# Swapping residues in a minibinder against a bacterial CarD family transcriptional regulator

Target sequence: MKVEILGKRRNNLMFNTGDKVVYPLYGAGVIDAIEEHTVLGELQRYYIVRLLIGGMKVMVPVMPIKEQMKLRKIIEKDDMNRVMDVLENSQIPIIQDWKARYQTNLEKMKTGCIYKVAEVTKNLFCRNKEKGLSSAEKRLFETACSAITSEIAFVQDIGLEQANIMVSTILAQN

Starting binder: EMSPAERVLAVLERAEELDPKEVRREIERILEEAIRERRRNGRGRRRVEVIVPIDGLDDELDLDIADLIRKVSREER

Structure prediction before any mutation:
């Protein structure tokens, strides 16, 4: 007989209001709403994510054009020890060419993977201590720190100030 | 007449045609005007709510917008 392509899957939403999520480069936030907006003459649904740092809102398409949803839920609390280990101990070989180094770090941050963002954070922290950072690298470092701090704050259920101190302390230990 | 969010959307609709530096400057201007208007209203407790559409089309633009969001949020305090 006819296969019902399950009516309950018509609204196949990956996330719901109240979910704590991360978007690459922008950091952690909460889904405040799912709203319809007309963009370029076309009505589309968006997750409205309120970012933890600053409280500003971003619109993320429920159905992204490139078929890849970049939002993810925050990590589990049990995984936080691994994040801290990367922040303390990561030793990624320094790429000599400036353009290749910058692009590699940006690519890692674009994945949104907290472990790769932590690698970038530690790498840039150590580079800054040794030789300082260019203005472009300072932006990457601030972006990486903000993303990690905001996610840690949610995962550990602590304030941003406390999360920032935790990250700064861990980075400085090695 | 247009909300800050609608103005940002209009800029993003043209982003492919514009120099990324021009896109960043225009979005900064829109956010700064929204903050100034909020301060002039004198009620204090309202945050500037700008909804920024993101679709991940340009990595450098996303990095610029994320940086801008952080900077404007600090200035709003």
């Amino acid at each position: 007989m006819k296969v019902e392509i399950l009516g309950k899957r018509r609204n196949n939403l990956m996330f719901n209001t109240g979910d704590k999520v991360v978007y690459p480069l922008y950091g952690a936030g909460v889904i405040d709403a799912i709203e319809e907006h007309t963009v370029l003459g076309e009505l589309q649904r968006y997750y409205i994510v309120r970012l933890l740092i600053g409280g500003m809102k971003v619109m993320v398409p429920v159905m992204p054009i490139k078929e890849q949803m970049k939002l993810r839920k925050i990590i589990e609390k049990d995984d936080m020890n691994r994040v801290m280990d990367v922040l303390e101990n990561s030793q990624i070989p320094i790429i000599q060419d400036w353009k290749a180094r910058y692009q590699t770090n940006l690519e890692k941050m674009k994945t949104g993977c907290i472990y790769k963002v932590a690698e970038v954070t530690k790498n840039l922290f150590c580079r800054n201590k040794e030789k300082g950072l260019s203005s472009a690298e300072k932006r990457l470092f601030e972006t990486a720190c903000s993303a990690i701090t905001s996610e840690i704050a949610f995962v550990q259920d602590i304030g941003l100030e406390q999360a920032n101190i935790m990250v700064s302390t861990i980075l400085a230990q090695n | 007449e247009m909300s800050p969010a609608e103005r940002v959307l209009a800029v993003l609709e043209r982003a492919e045609e514009l120099d990324p530096k021009e896109v960043r400057r225009e979005i900064e201007r829109i956010l700064e005007e929204a903050i100034r208007e909020r301060r002039r209203n004198g009620r204090g407790r309202r945050r500037v709510e700008v909804i920024v559409p993101i679709d991940g089309l340009d990595d450098e633009l996303d990095l610029d917008i994320a940086d801008l969001i952080r900077k404007v949020s600090r200035e709003e305090r």

All structures and outcomes here are computed predictions, and no binding was measured.

## E60->L and I65->W

In the starting binder, our first template, E60 hydrogen bonds to target Y102 and I65 rests against target Y26, both from helix 3. Do E60->L and I65->W damage the interface?

Yes, predicted binding suffers greatly, and the variant finds no reliable position on the target. Leucine cannot make the hydrogen bond and tryptophan may be too bulky, but either swap could be responsible.

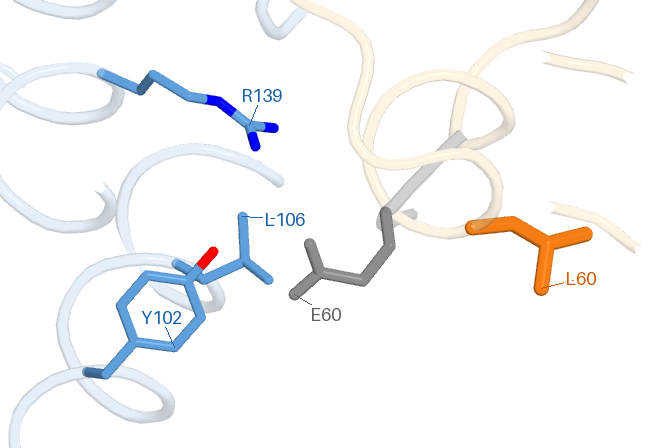
E60->L, laid onto the earlier pose near target Y102, L106 and R139, with the old side chain gray, the new one orange and target residues blue. These views use one predicted model apiece and draw its polar contacts as dashes; some don't hold up in repeat predictions, and the text doesn't count them.

## P53->N

Binder P53, in the strand, only grazes target M59. Is the P53->N variant a stronger or weaker binder than the template?

Weaker, in the prediction, with no trustworthy docked arrangement. So light a contact hardly explains this, though proline's rigidity may help shape the neighboring backbone.

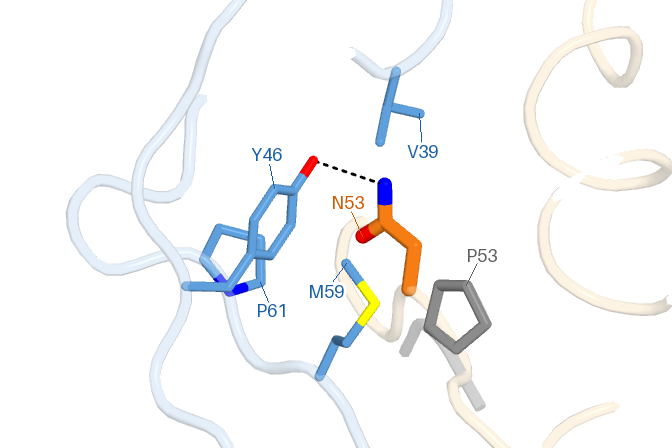
P53->N beside target V39, Y46, M59 and P61.

## I51->V and D55->G

Binder I51 lies against target K57 and M59, while D55, in the loop after the strand, brushes target Y23. What do I51->V and D55->G mean for target engagement?

Probably stronger engagement, and this variant becomes the template. The binder shifts: V51 keeps M59, G55 skims target Q68, and binder V50 gains a backbone hydrogen bond to M59 as V52 loses one to K57. Glycine may let the loop settle differently, though neither swap is tested alone.

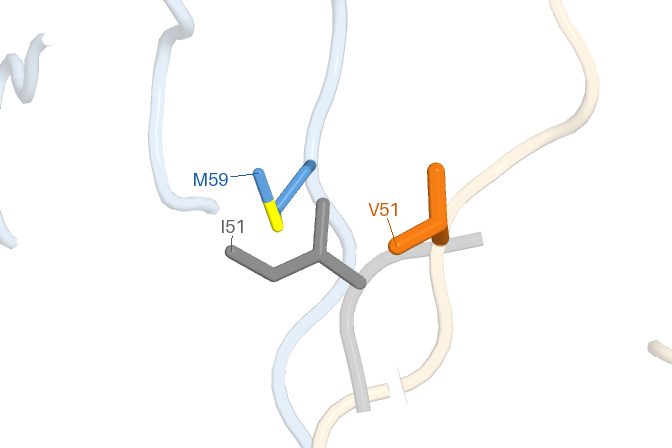
I51->V near target M59, with the old binder laid onto the new pose.

## I69->F

Binder I69, on helix 3, meets a hydrophobic patch formed by target Y26, L51 and M56. Does I69->F harm the interface?

Yes, binding likely suffers, so the template stays. The ring keeps those partners and also reaches target V58, but binder V50 loses its backbone bond to M59, and V52 leaves Y23. In this setting, the extra bulk may come at the strand's expense.

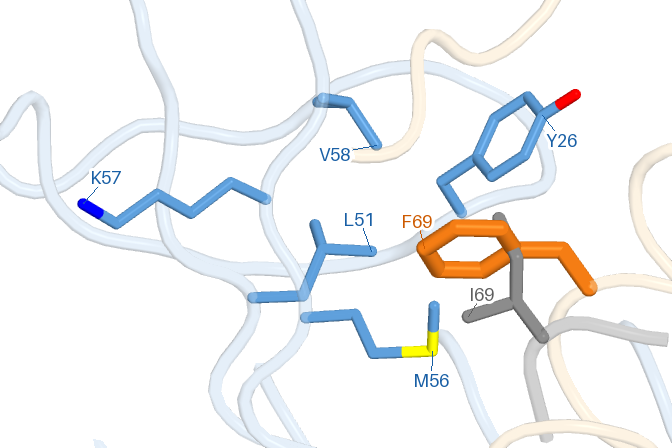
I69->F among target Y26, L51, M56, K57 and V58.

## E49->D, I54->V and I69->F

At either end of the binder's strand, E49 touches target K57 and I54 touches target P61, while I69 still meets Y26, L51 and M56. Do E49->D, I54->V and I69->F together make a stronger or weaker binder?

Stronger, by prediction, and all three swaps enter the template. The pose shifts, and D49 forms a salt bridge with K57. V54 nestles among target Y23, Y26, V58 and V60 and bonds to the backbone of M59, while F69 keeps the same patch.

Since I69->F alone is unfavorable, its companions appear to make the difference. The smaller valine may leave room for the ring, but its share cannot be separated from that of D49.

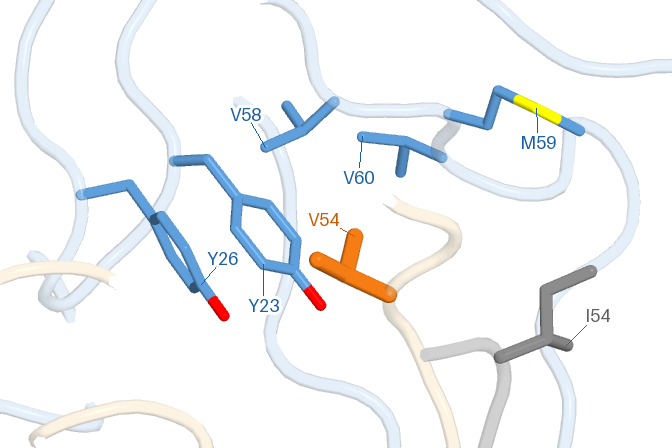
I54->V among target Y23, Y26, V58, M59 and V60, with the old binder laid onto the new pose.

## L63->Y and D64->W

On helix 3, binder L63 sits among target L25, R139, L140 and T143, and D64 forms a salt bridge with R139. How do L63->Y and D64->W affect engagement?

Engagement is probably much weaker, and both swaps are dropped. Y63 touches L25, L106 and L140 but leaves R139 and T143, while W64 finds no lasting partner. Binder E60 also loses its bonds to target Y102 and R139. Large rings seem to disrupt this network around the arginine.

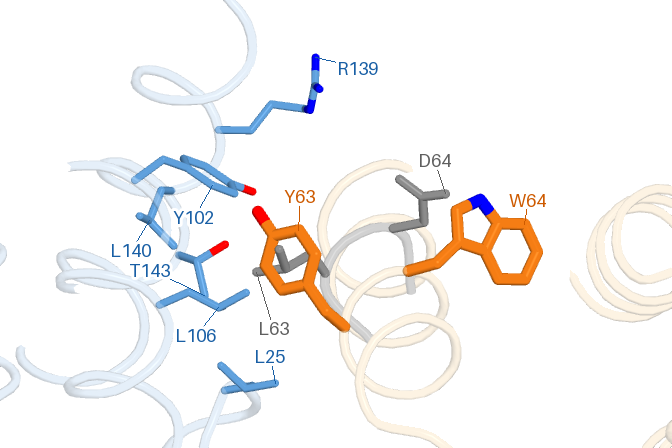
L63->Y and D64->W near target L25, Y102, L106, R139, L140 and T143.

## E60->Q and R77->W

Binder E60 bonds to target Y102 and pairs with R139, while the terminal R77 brushes target E161. Do E60->Q and R77->W hurt the interface?

Yes, modelled binding falls sharply. Q60 keeps the Y102 hydrogen bond but lacks the charge for a salt bridge, and W77 makes no stable contact. The pose shifts, and binder V50 loses its hold on target M56 and K57. Losing the acid is a plausible cause, although W77 may contribute.

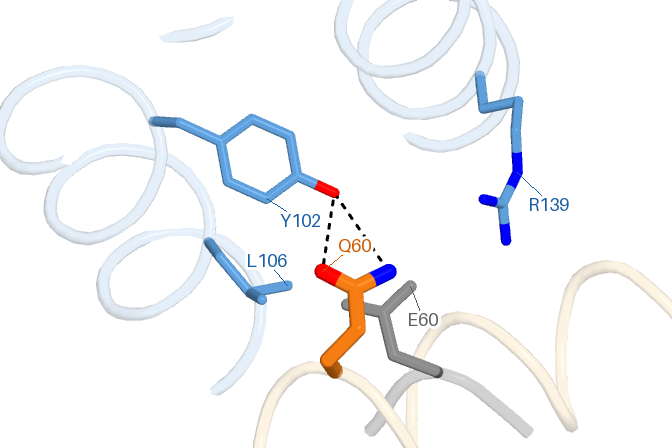
E60->Q near target Y102, L106 and R139.

## V50->N, L57->E and D59->N

Binder V50 lies against target M56 and bonds to the backbone of K57. Binder L57, in the loop, grazes target Y26, and D59 touches target L106 and forms a salt bridge with K110. Does V50->N with L57->E and D59->N bind more strongly or more weakly?

Far more weakly, the prediction suggests, and no convincing complex emerges. Two hydrophobic side chains turn polar and a charge pair disappears at once, so the cause cannot be narrowed down.

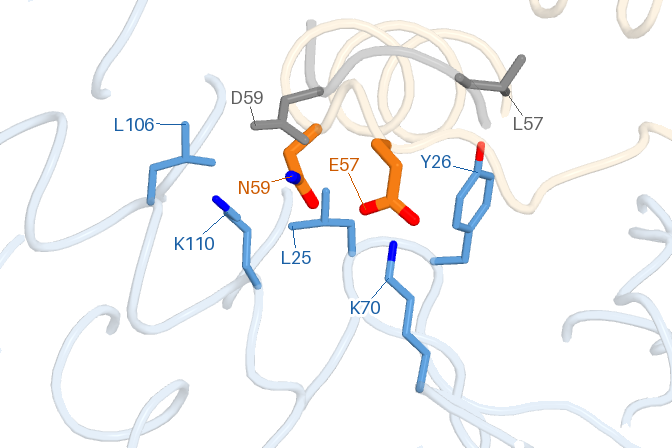
D59->N and L57->E near target L25, Y26, K70, L106 and K110.

## I65->L and F69->G

Binder I65 and F69 both lean on target Y26, and F69 also covers L51 and M56. What follows for engagement from I65->L and F69->G?

Probably weaker engagement, so the template is unchanged. L65 still reaches Y26, but G69 only skims target G54 and M56, and binder I35 and V50 lose M56. Glycine likely leaves the patch uncovered and may loosen the helix, though it is not tested alone.

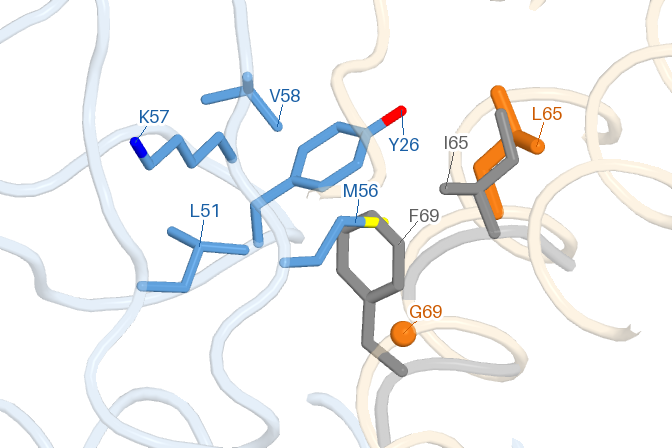
F69->G and I65->L beside target Y26, L51, M56, K57 and V58.

## V51->I, V54->I and D59->A

Binder V51 touches target K57 and M59, V54 fills the pocket of Y23, Y26, V58 and V60, and D59 pairs with K110. Do V51->I, V54->I and D59->A damage the interface?

Yes, binding is expected to suffer badly. In a shifted pose, I51 loses K57, I54 loses V58 and V60, and A59 touches K110 without a salt bridge. Isoleucine reaches the whole pocket in the starting binder, so any misfit at 54 probably depends on its neighbors. The lost charge may matter as well.

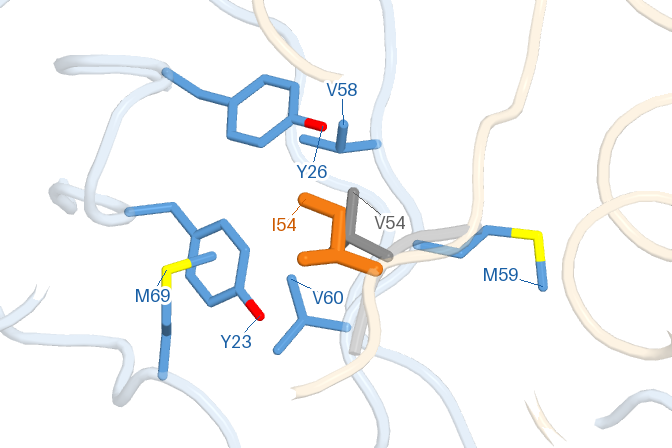
V54->I among target Y23, Y26, V58, M59, V60 and M69.

## D62->N

Binder D62, on helix 3, lies against target Y26 and hydrogen bonds to it. Is the D62->N variant stronger or weaker than the template?

Stronger, as computed, and it becomes the template. N62 keeps both interactions, and binder R70 gains contact with target T143. These contacts say little about why, but a neutral amide may be easier than a charge to shield from water beside the ring.

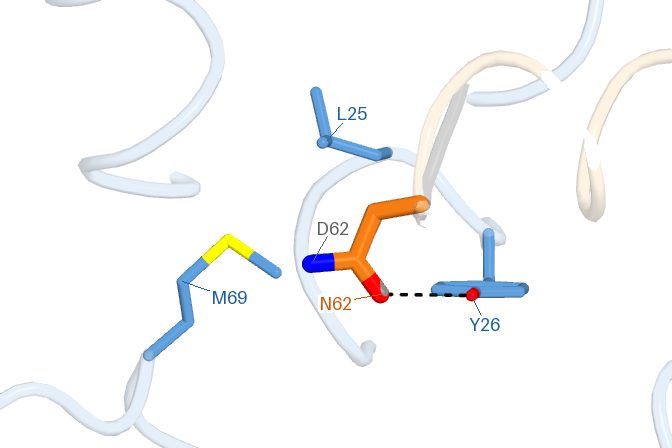
D62->N near target L25, Y26 and M69.

## V54->L and L63->D

Binder V54 occupies its pocket by target Y23 and Y26, while L63 nestles among target L25, L106, R139, L140 and T143. What happens to engagement with V54->L and L63->D?

It probably weakens greatly, and the binder cannot be placed with any certainty. Aspartate brings a charge into a largely hydrophobic site, and leucine may not fit where valine does. Either could be enough.

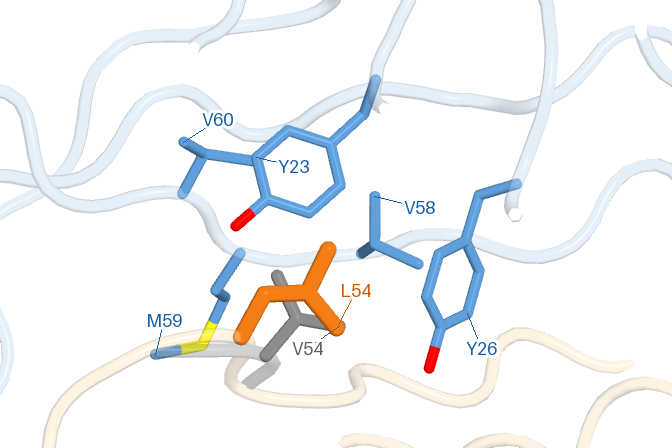
V54->L among target Y23, Y26, V58, M59 and V60.

## R47->Q, V52->K and S73->G

Binder R47, in a loop, has no regular partner. Binder V52 makes backbone hydrogen bonds with target K57 and M59, and S73, on helix 3, touches target I53. Do R47->Q, V52->K and S73->G impair the interface?

Yes, predicted binding drops steeply, with no dependable pose. Lysine could in principle keep the backbone bonds, but its charge may unsettle the strand, and glycine may fray the helix. The trial cannot separate these effects.

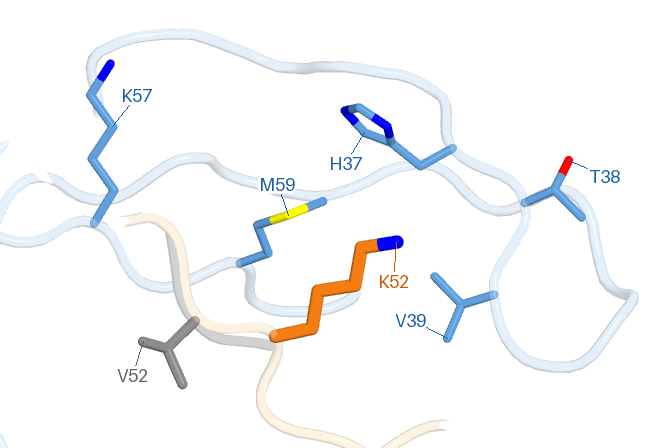
V52->K near target H37, T38, V39, K57 and M59.

## L9->F

Binder L9, on helix 1, rests against target V39. Does L9->F give a stronger or weaker binder?

Neither: it is predicted to be about on par, and the template keeps leucine. F9 additionally reaches target Y46 and M59, but binder E13 loses its hydrogen bond to the backbone of L40. Gain and loss may cancel.

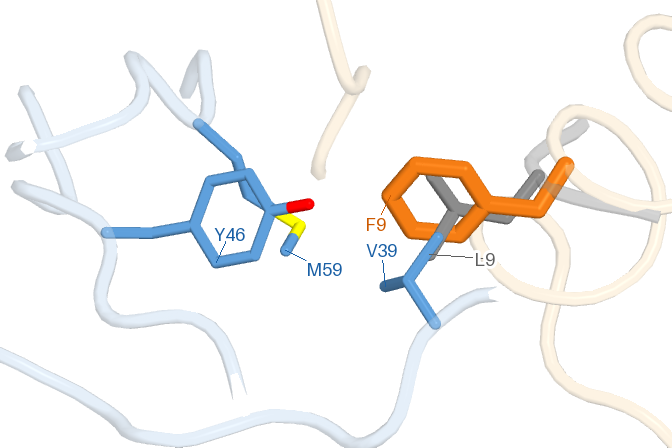
L9->F beside target V39, Y46 and M59.

## V51->S

Binder V51 lies against target K57 and M59. What does V51->S do to engagement?

Probably little, and valine stays. S51 keeps M59 and gives up K57, which suggests that this side chain matters less than the backbone pairing on either side of it.

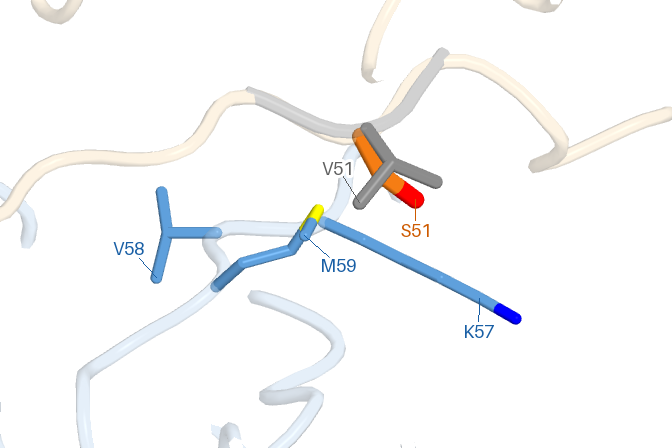
V51->S beside target K57, V58 and M59.

## The final design

The best design overall carries E49->D, I51->V, I54->V, D55->G, D62->N and I69->F. It is predicted to bind far better than the starting binder, with a confidently modelled interface.

Final binder: EMSPAERVLAVLERAEELDPKEVRREIERILEEAIRERRRNGRGRRRVDVVVPVGGLDDELNLDIADLFRKVSREER

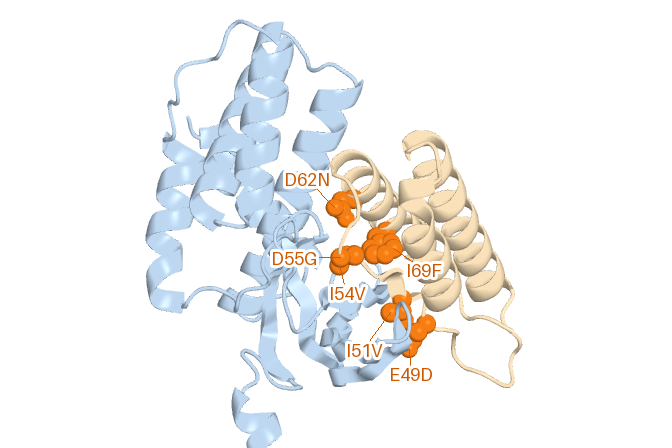
The whole final complex, with the target pale blue, the binder pale orange and side chains that differ from the start as orange spheres.

## What does this target want from a binder?

The predictions favor a binder strand that pairs with the backbone of target K57 and M59 through positions 50, 52 and 54. They favor valine at those positions, proline at 53 and an acid at 49 facing target R50 and K57. Position 51 tolerates serine.

On binder helix 3, they favor leucine at 63 against target L25, L106 and L140, and a neutral hydrogen bonding side chain at 62 beside target Y26. Position 69 suits a hydrophobic side chain over target Y26, L51 and M56, with phenylalanine favored only alongside D49 and V54. Acids at binder 59, 60 and 64 complement target K110 and R139.

The predictions argue against removing those acids, putting charge or a large ring at 63, stripping 69 to glycine, or making 50 or 52 polar. Those warnings come from combined swaps, so each is tentative. Extra contacts from a larger side chain do not by themselves promise better predicted binding.